# Mutating a minibinder against a deazaflavin-dependent oxidoreductase

The target was a nitroreductase family deazaflavin-dependent oxidoreductase from Actinomycetes.

Target sequence: MTEFNDRVIAEFRARRGHVGAWGTNLVLIHHRGVRTGTARVNPAMSLRDGDGWLVVGSAKGAPRDPAWTVNLRAHPDTEIEVAIDGDIATVPVRAVELAGQEREAAFARFVEMAPAFASYQAKAPRPLPVIRFVRRGPES

Starting binder sequence: SVLASLGEQLMHSLGSPEDAYEDVSFFAEMIELSIKRMSKKDRKELIDLLKKLIKQLQDMFGDNEKIKKLIKELKEIIKKLQ

This is the structural model for those sequences.
Amino acid sequence: MTEFNDRVIAEFRARRGHVGAWGTNLVLIHHRGVRTGTARVNPAMSLRDGDGWLVVGSAKGAPRDPAWTVNLRAHPDTEIEVAIDGDIATVPVRAVELAGQEREAAFARFVEMAPAFASYQAKAPRPLPVIRFVRRGPES
Amino acid sequence: SVLASLGEQLMHSLGSPEDAYEDVSFFAEMIELSIKRMSKKDRKELIDLLKKLIKQLQDMFGDNEKIKKLIKELKEIIKKLQ
Repeated sequence: MTEFNDRVIAEFRARRGHVGAWGTNLVLIHHRGVRTGTARVNPAMSLRDGDGWLVVGSAKGAPRDPAWTVNLRAHPDTEIEVAIDGDIATVPVRAVELAGQEREAAFARFVEMAPAFASYQAKAPRPLPVIRFVRRGPES
Repeated sequence: SVLASLGEQLMHSLGSPEDAYEDVSFFAEMIELSIKRMSKKDRKELIDLLKKLIKQLQDMFGDNEKIKKLIKELKEIIKKLQ
């Protein structure tokens, strides 16, 4: 976690989920280290998808997935902070990595919103992971 | 703008070359993902800030190969903002 990351998180929380030109297309991802279990929080651009949310592990097209993506694979039951109805909600979710045509359709939506995602995919030596956060109900 | 304010704060808290690379890379990503929604005024403000940031990165970390690549990327972002 870096100081800049913390400042973006603080802006999100102070502005009820609004961060500049990103508006409310941002979530705070709670995740835990694969082996350490260390709790961490990272902001990411998001799209609402039905009752869930989508994010892309792009890291500007870097050759490796972001740490939060790797951590979500290991510990998929977590929470996100999102803007809902003019305020912030902490939502229990399960992270589900999309595959195949479902991944392709979701990624196309990100490219339409922010064309830079296409450049990141072209640069990356890997398919950029697309993760859907699915709401978890009360413990079932 | 909020991005310009965050960028100013970033410039005052650059740490190690590794932390600076990570922070500036994320800031750059935030800009690139926002360009479609930016006003002309906000783009101009960010161009001016990015020029200052590039100079600071050159002054502090000019020998670092990752930082050199990052500076090149920031110059490309300036072109996109124009």

All structures and binding effects were computational predictions, not experimental measurements.

## Round 1: E32Q+R37E

In binder helix 2, E32 formed a salt bridge with target K60 and a hydrogen bond with Y120. Binder R37 hydrogen-bonded to target N25 and the backbone of A21 and W22. Introducing E32Q+R37E greatly decreased predicted affinity.

Q32 kept only the Y120 bond, and E37 merely grazed A21. A carboxylate cannot replace arginine as a hydrogen-bond donor, which probably contributed, although neither mutation was tested alone.

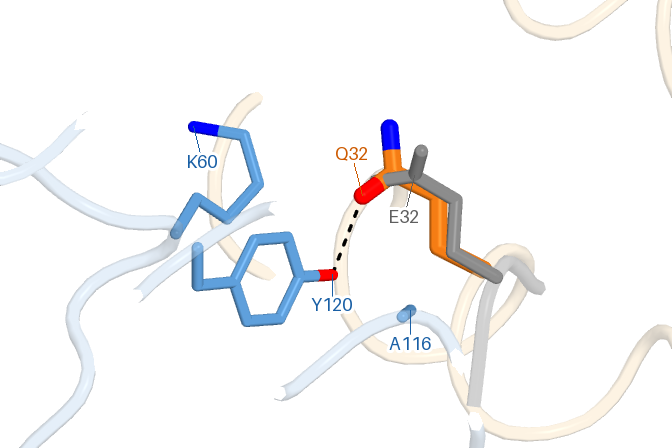
Binder E32Q with target K60, A116 and Y120 (old side chain gray, new one orange, target residues blue). Only one of the repeated predictions is pictured each time, with dashes for its possible hydrogen bonds; the text counts only contacts that most of the models share.

## Round 2: L10V+L33M

Binder L10, in helix 1, touched target F4, while L33, in helix 2, sat among target W22, M45, A114, F117 and Y120. In the model, L10V+L33M appeared to leave the binder far worse at binding.

V10 still reached F4, but M33 lost A114 and Y120. Branched leucine may have filled this hydrophobic pocket better than flexible methionine, though a cost from the smaller valine remained possible.

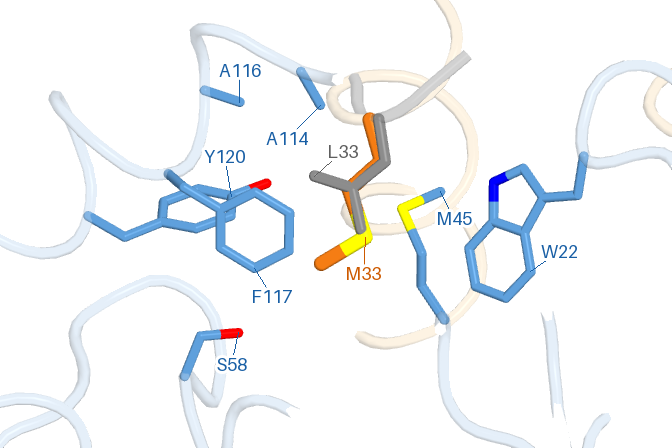
Binder L33M among target W22, M45, A114, F117 and Y120.

## Round 3: E32Y

This mutation replaced only the binder glutamate that linked target K60 and Y120. With E32Y introduced, computed affinity fell sharply.

Y32 lay against target A116, S119 and Y120 and hydrogen-bonded to S119. However, the K60 salt bridge disappeared, as did one between binder E73 and target K123. A bulky, neutral ring probably suited this lysine-flanked site poorly, despite its new contacts.

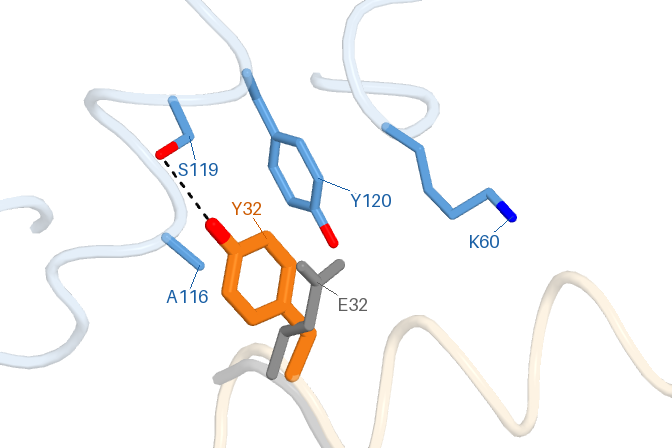
Binder E32Y with target K60, A116, S119 and Y120.

## Round 4: Q9M+L33M

Binder Q9, in helix 1, hydrogen-bonded to target R7, and L33 occupied the target pocket between W22 and Y120. Following Q9M+L33M, the binder was predicted to bind much more weakly.

M9 touched R7 without a hydrogen bond. M33 again lost Y120, and neighboring binder E32 lost its bonds to K60 and Y120. The repeated result cast suspicion on L33M without isolating it.

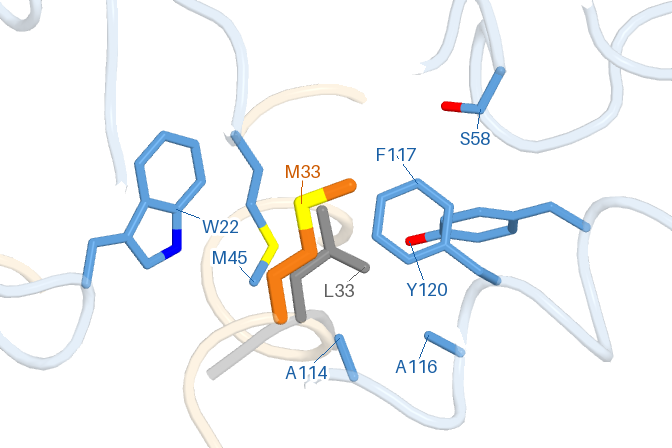
Binder L33M surrounded by target W22, M45, A114, F117 and Y120.

## Round 5: K36M+E73D

Binder K36, in helix 2, hydrogen-bonded to the backbone of target E112. Binder E73, in helix 4, formed salt bridges with target K60 and K123. The predicted consequence of K36M+E73D was essentially preserved binding, and the starting design remained the current lead.

M36 rested on target P115, while the shorter D73 scarcely reached K60. The new nonpolar contact and retained negative charge may have offset the lost bonds.

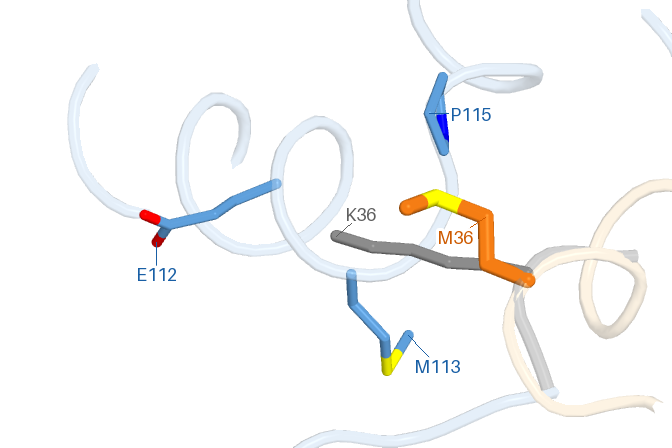
Binder K36M with target E112, M113 and P115.

## Round 6: L33A+E73K

These mutations shortened binder L33, which filled the target's W22 pocket, and reversed the charge of E73, which paired with target K60 and K123. Set against the current lead, the variant's modelled affinity came out far behind.

The binder could not be placed reliably, so its new contacts were unknown. Emptying the pocket and facing lysines with another lysine were both plausible causes.

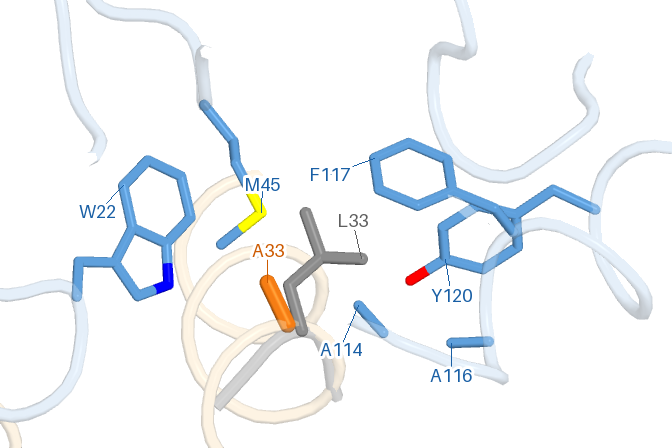
Binder L33A, superimposed on the earlier design's pose, with target W22, M45, F117 and Y120.

## Round 7: E73Q

Binder E73, the partner of target K60 and K123, became a neutral amide of similar size. Introducing E73Q decreased predicted affinity.

Q73 lost both salt bridges and only brushed K60. Aspartate had made similarly little contact in round 5 yet was tolerated alongside K36M, suggesting that negative charge helped even without a close ion pair.

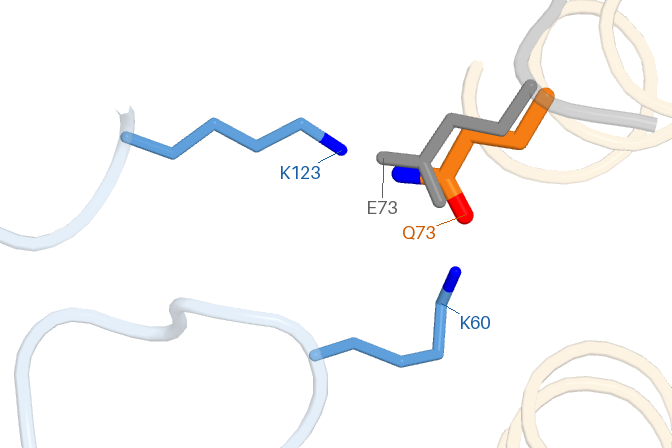
Binder E73Q with target K60 and K123.

## Round 8: M30L+R37K

In binder helix 2, M30 touched target F4, V8 and W22, and R37 bonded to the target loop at A21, W22 and N25. In the model, M30L+R37K appeared to make binding worse.

L30 lost V8 and a backbone hydrogen bond with W22. K37 kept the N25 bond but neither backbone bond. Positive charge alone probably could not replace arginine's branched array of donors, although M30L may have shared the cost.

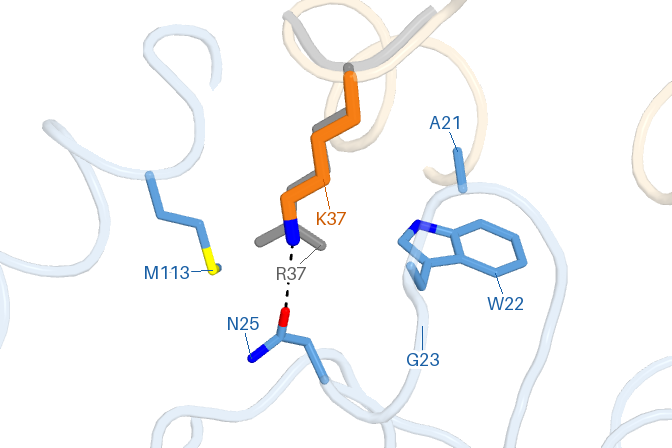
Binder R37K with target A21, W22, G23, N25 and M113.

## Round 9: K36H

Binder K36, which bonded to the target's E112 backbone, was now mutated alone. With K36H introduced, predicted affinity rose, and this variant became the current lead.

H36 hydrogen-bonded to the backbone of target M113 and lay against A114 and P115. Nearby, binder S34 exchanged its bond to target W22 for contact with A21. The imidazole ring probably helped by combining hydrogen bonding with packing, whereas lysine and methionine had each supplied only one.

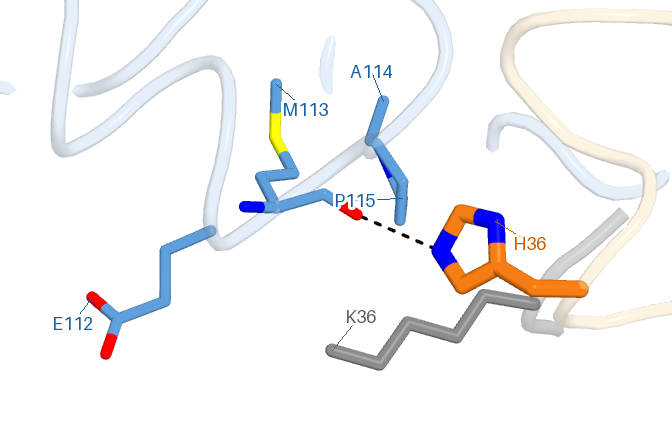
Binder K36H with target E112, M113, A114 and P115.

## Round 10: E29Q

Binder E29, in helix 2, hydrogen-bonded to target S58 and touched K60 and Y120. Following E29Q, the binder was expected to bind about as strongly as before, and the mutation was not kept.

Q29 retained those contacts and added a bond to the K60 backbone, while binder L33 lost target A114. Hydrogen bonding seemed more important than charge here.

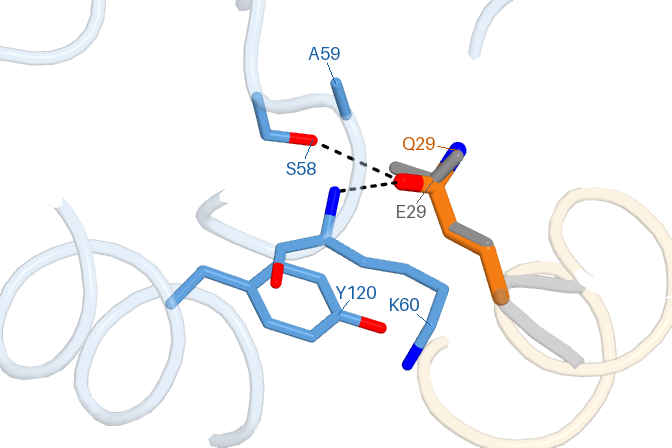
Binder E29Q with target S58, A59, K60 and Y120.

## Round 11: F26Y

Binder F26, in helix 2, nestled against target F4, V8 and P43. The computed consequence of F26Y was weakened binding.

Y26 gained a hydrogen bond to the P43 backbone but lost V8. Accommodating the added hydroxyl may have shifted the ring into a poorer fit.

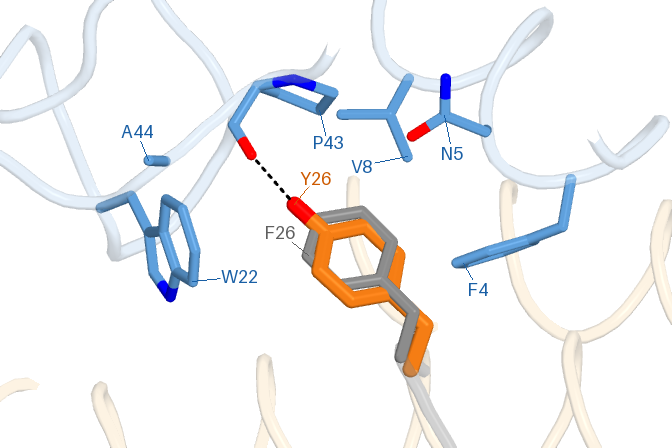
Binder F26Y with target F4, V8, W22 and P43.

## Round 12: Q9E+F26D

Acids replaced binder Q9, which bonded to target R7, and F26, which touched target F4, V8 and P43. The variant's predicted affinity came out roughly even with the current lead, which was retained.

E9 formed a salt bridge with R7. D26 still touched F4 and hydrogen-bonded to target T2 and N5, while binder D23 switched its bonding from T2 to the target's E3 and F4 backbone. These polar interactions may have compensated for the missing ring.

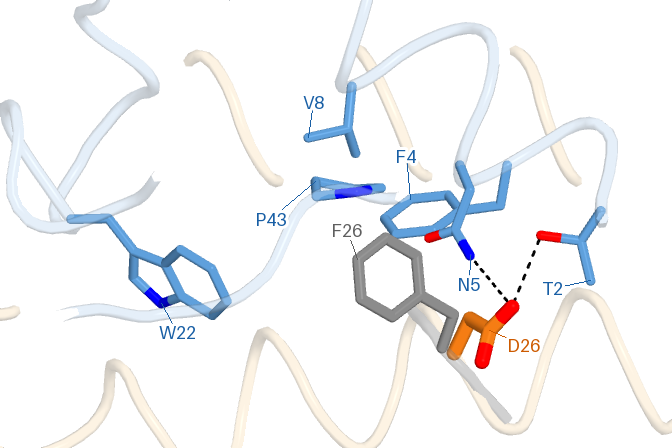
Binder F26D with target T2, F4, N5, V8 and P43.

## Round 13: V2H+E29M

Binder V2, in helix 1, touched target E11 and G20, and binder E29 bonded to target S58. Introducing V2H+E29M lowered modelled affinity.

H2 added a hydrogen bond to E11 and contact with target V19, but M29 lost the S58 bond, and binder R37 lost its bond to the W22 backbone. Since glutamine had been tolerated at position 29, lost polarity was a plausible cause, though V2H could not be excluded.

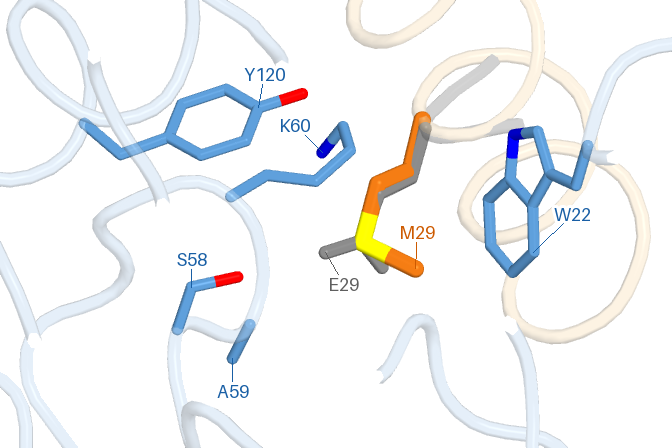
Binder E29M with target W22, S58, K60 and Y120.

## Round 14: F27N+A28G

In binder helix 2, F27 leaned on target F4 and A28 on target K60. In the model, F27N+A28G appeared to leave binding far poorer.

No dependable arrangement of the complex emerged, so contacts could not explain the result. Asparagine may have removed useful hydrophobic surface, and glycine may have destabilized the helix.

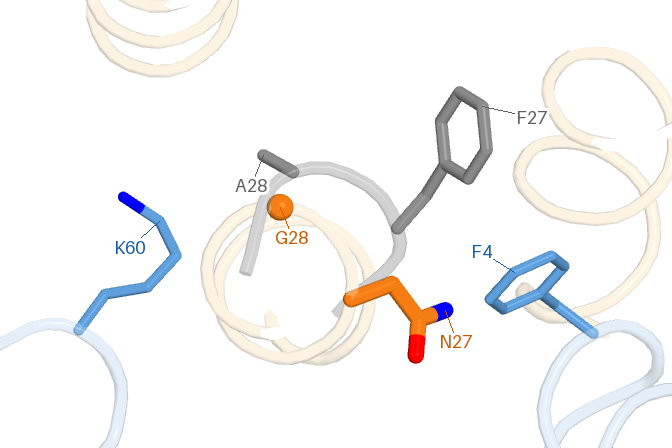
Binder F27N+A28G, superimposed on the earlier design's pose, with target F4 and K60.

## Round 15: F27M

Binder F27, whose ring met target F4, was next changed alone. With F27M introduced, predicted affinity held about steady, and the current lead stood.

M27 maintained the F4 contact, suggesting that a nonaromatic hydrophobic side chain sufficed. Binder E32 lost its K60 salt bridge, while D23 gained bonds to the target backbone.

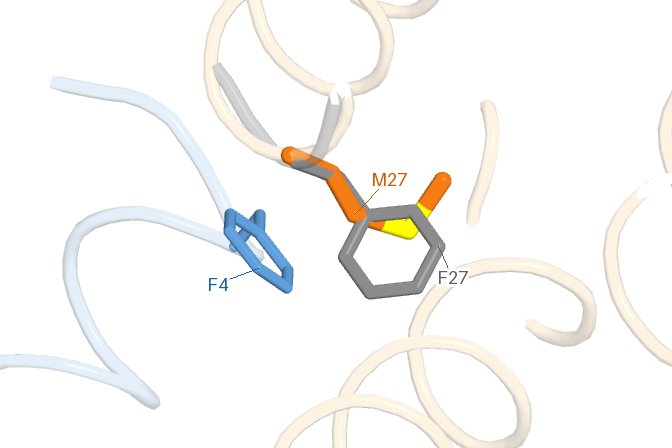
Binder F27M beside target F4.

## Round 16: S5R+E32D

Binder S5, in helix 1, had no lasting target contact, whereas E32 engaged target K60 and Y120. Following S5R+E32D, the binder was predicted to bind more strongly, and both mutations joined K36H in the current lead.

R5 formed a salt bridge with target E11. D32 gave up the K60 bridge but kept its charge and its interactions with Y120. The new ion pair plausibly contributed, but the two effects were not separated.

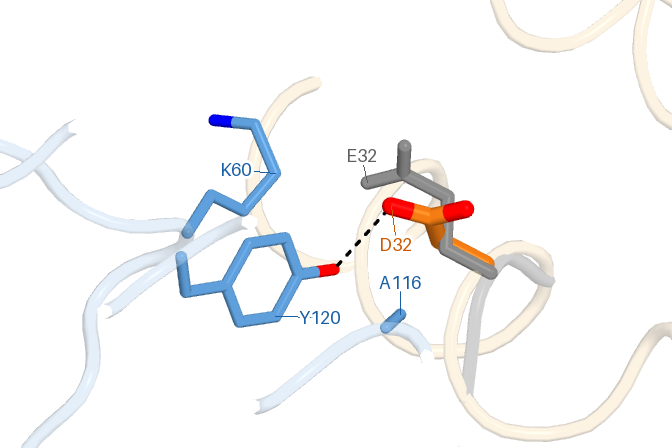
Binder E32D with target K60, A116 and Y120.

## Round 17: D23N+R37D

In binder helix 2, D23 hydrogen-bonded to target T2 and touched F4, while R37 held target A21, W22 and N25. The predicted consequence of D23N+R37D was greatly weakened binding.

N23 traded T2 for a bond to the F4 backbone, and D37 made no consistent contact. As in round 1, an acid at position 37 failed to engage the loop, the likelier explanation, although D23N may have contributed.

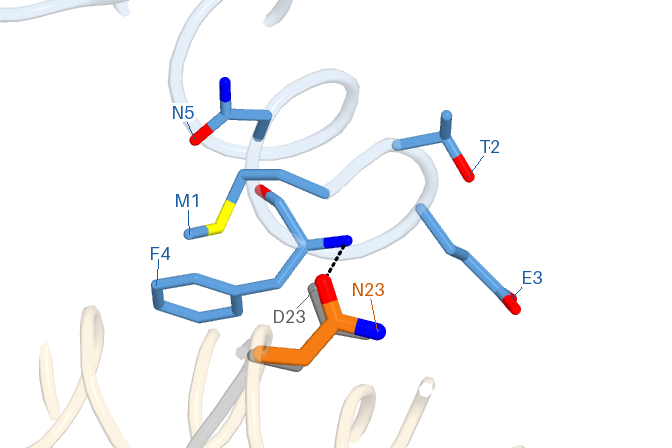
Binder D23N with target T2, E3, F4 and N5.

## Round 18: S25N

Binder S25, in helix 2, only skimmed target K60. Against the current lead, the computed affinity of S25N came out about level, and the mutation was not kept.

Binder N25 settled against K60, and binder D19 replaced E22 in touching target T2. These adjustments apparently offered no net benefit.

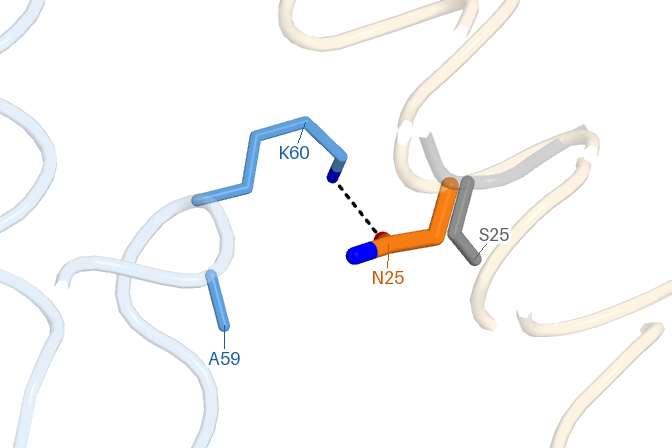
Binder S25N with target A59 and K60.

## The final design

The best design carried S5R+E32D+K36H and was predicted to bind far more strongly than the start, with a confidently modelled interface.

Final binder sequence: SVLARLGEQLMHSLGSPEDAYEDVSFFAEMIDLSIHRMSKKDRKELIDLLKKLIKQLQDMFGDNEKIKKLIKELKEIIKKLQ

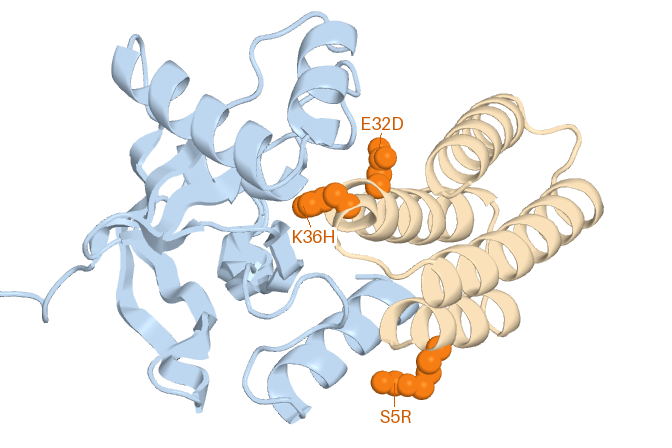
The final complex, with the target pale blue, the binder pale orange and the S5R, E32D and K36H side chains as orange spheres.

## What this target wants from a binder

The predictions favored an interface built on binder helix 2, with leucine at 33 in the target's W22 pocket and arginine at 37 bonding to target A21, W22 and N25, although both were tested only in paired mutations. Hydrophobic binder residues at 6, 10, 26, 27 and 30 surrounded target F4. Methionine was tolerated at 27, as was aspartate at 26 alongside Q9E.

Around this core, the predictions favored histidine at binder position 36 against target M113 to P115, a hydrogen-bonding side chain at 29 for target S58, and acids at 32 and 73 near target K60, Y120 and K123. Arginine at 5, reaching target E11, was favored together with aspartate at 32.

They disfavored tyrosine at 26 or 32 and loss of the charge at 73. Pairs that replaced L33 or R37, put methionine at 29, or introduced F27N+A28G also lowered predicted affinity. Extra contacts alone did not ensure a predicted gain, particularly when existing ones were lost.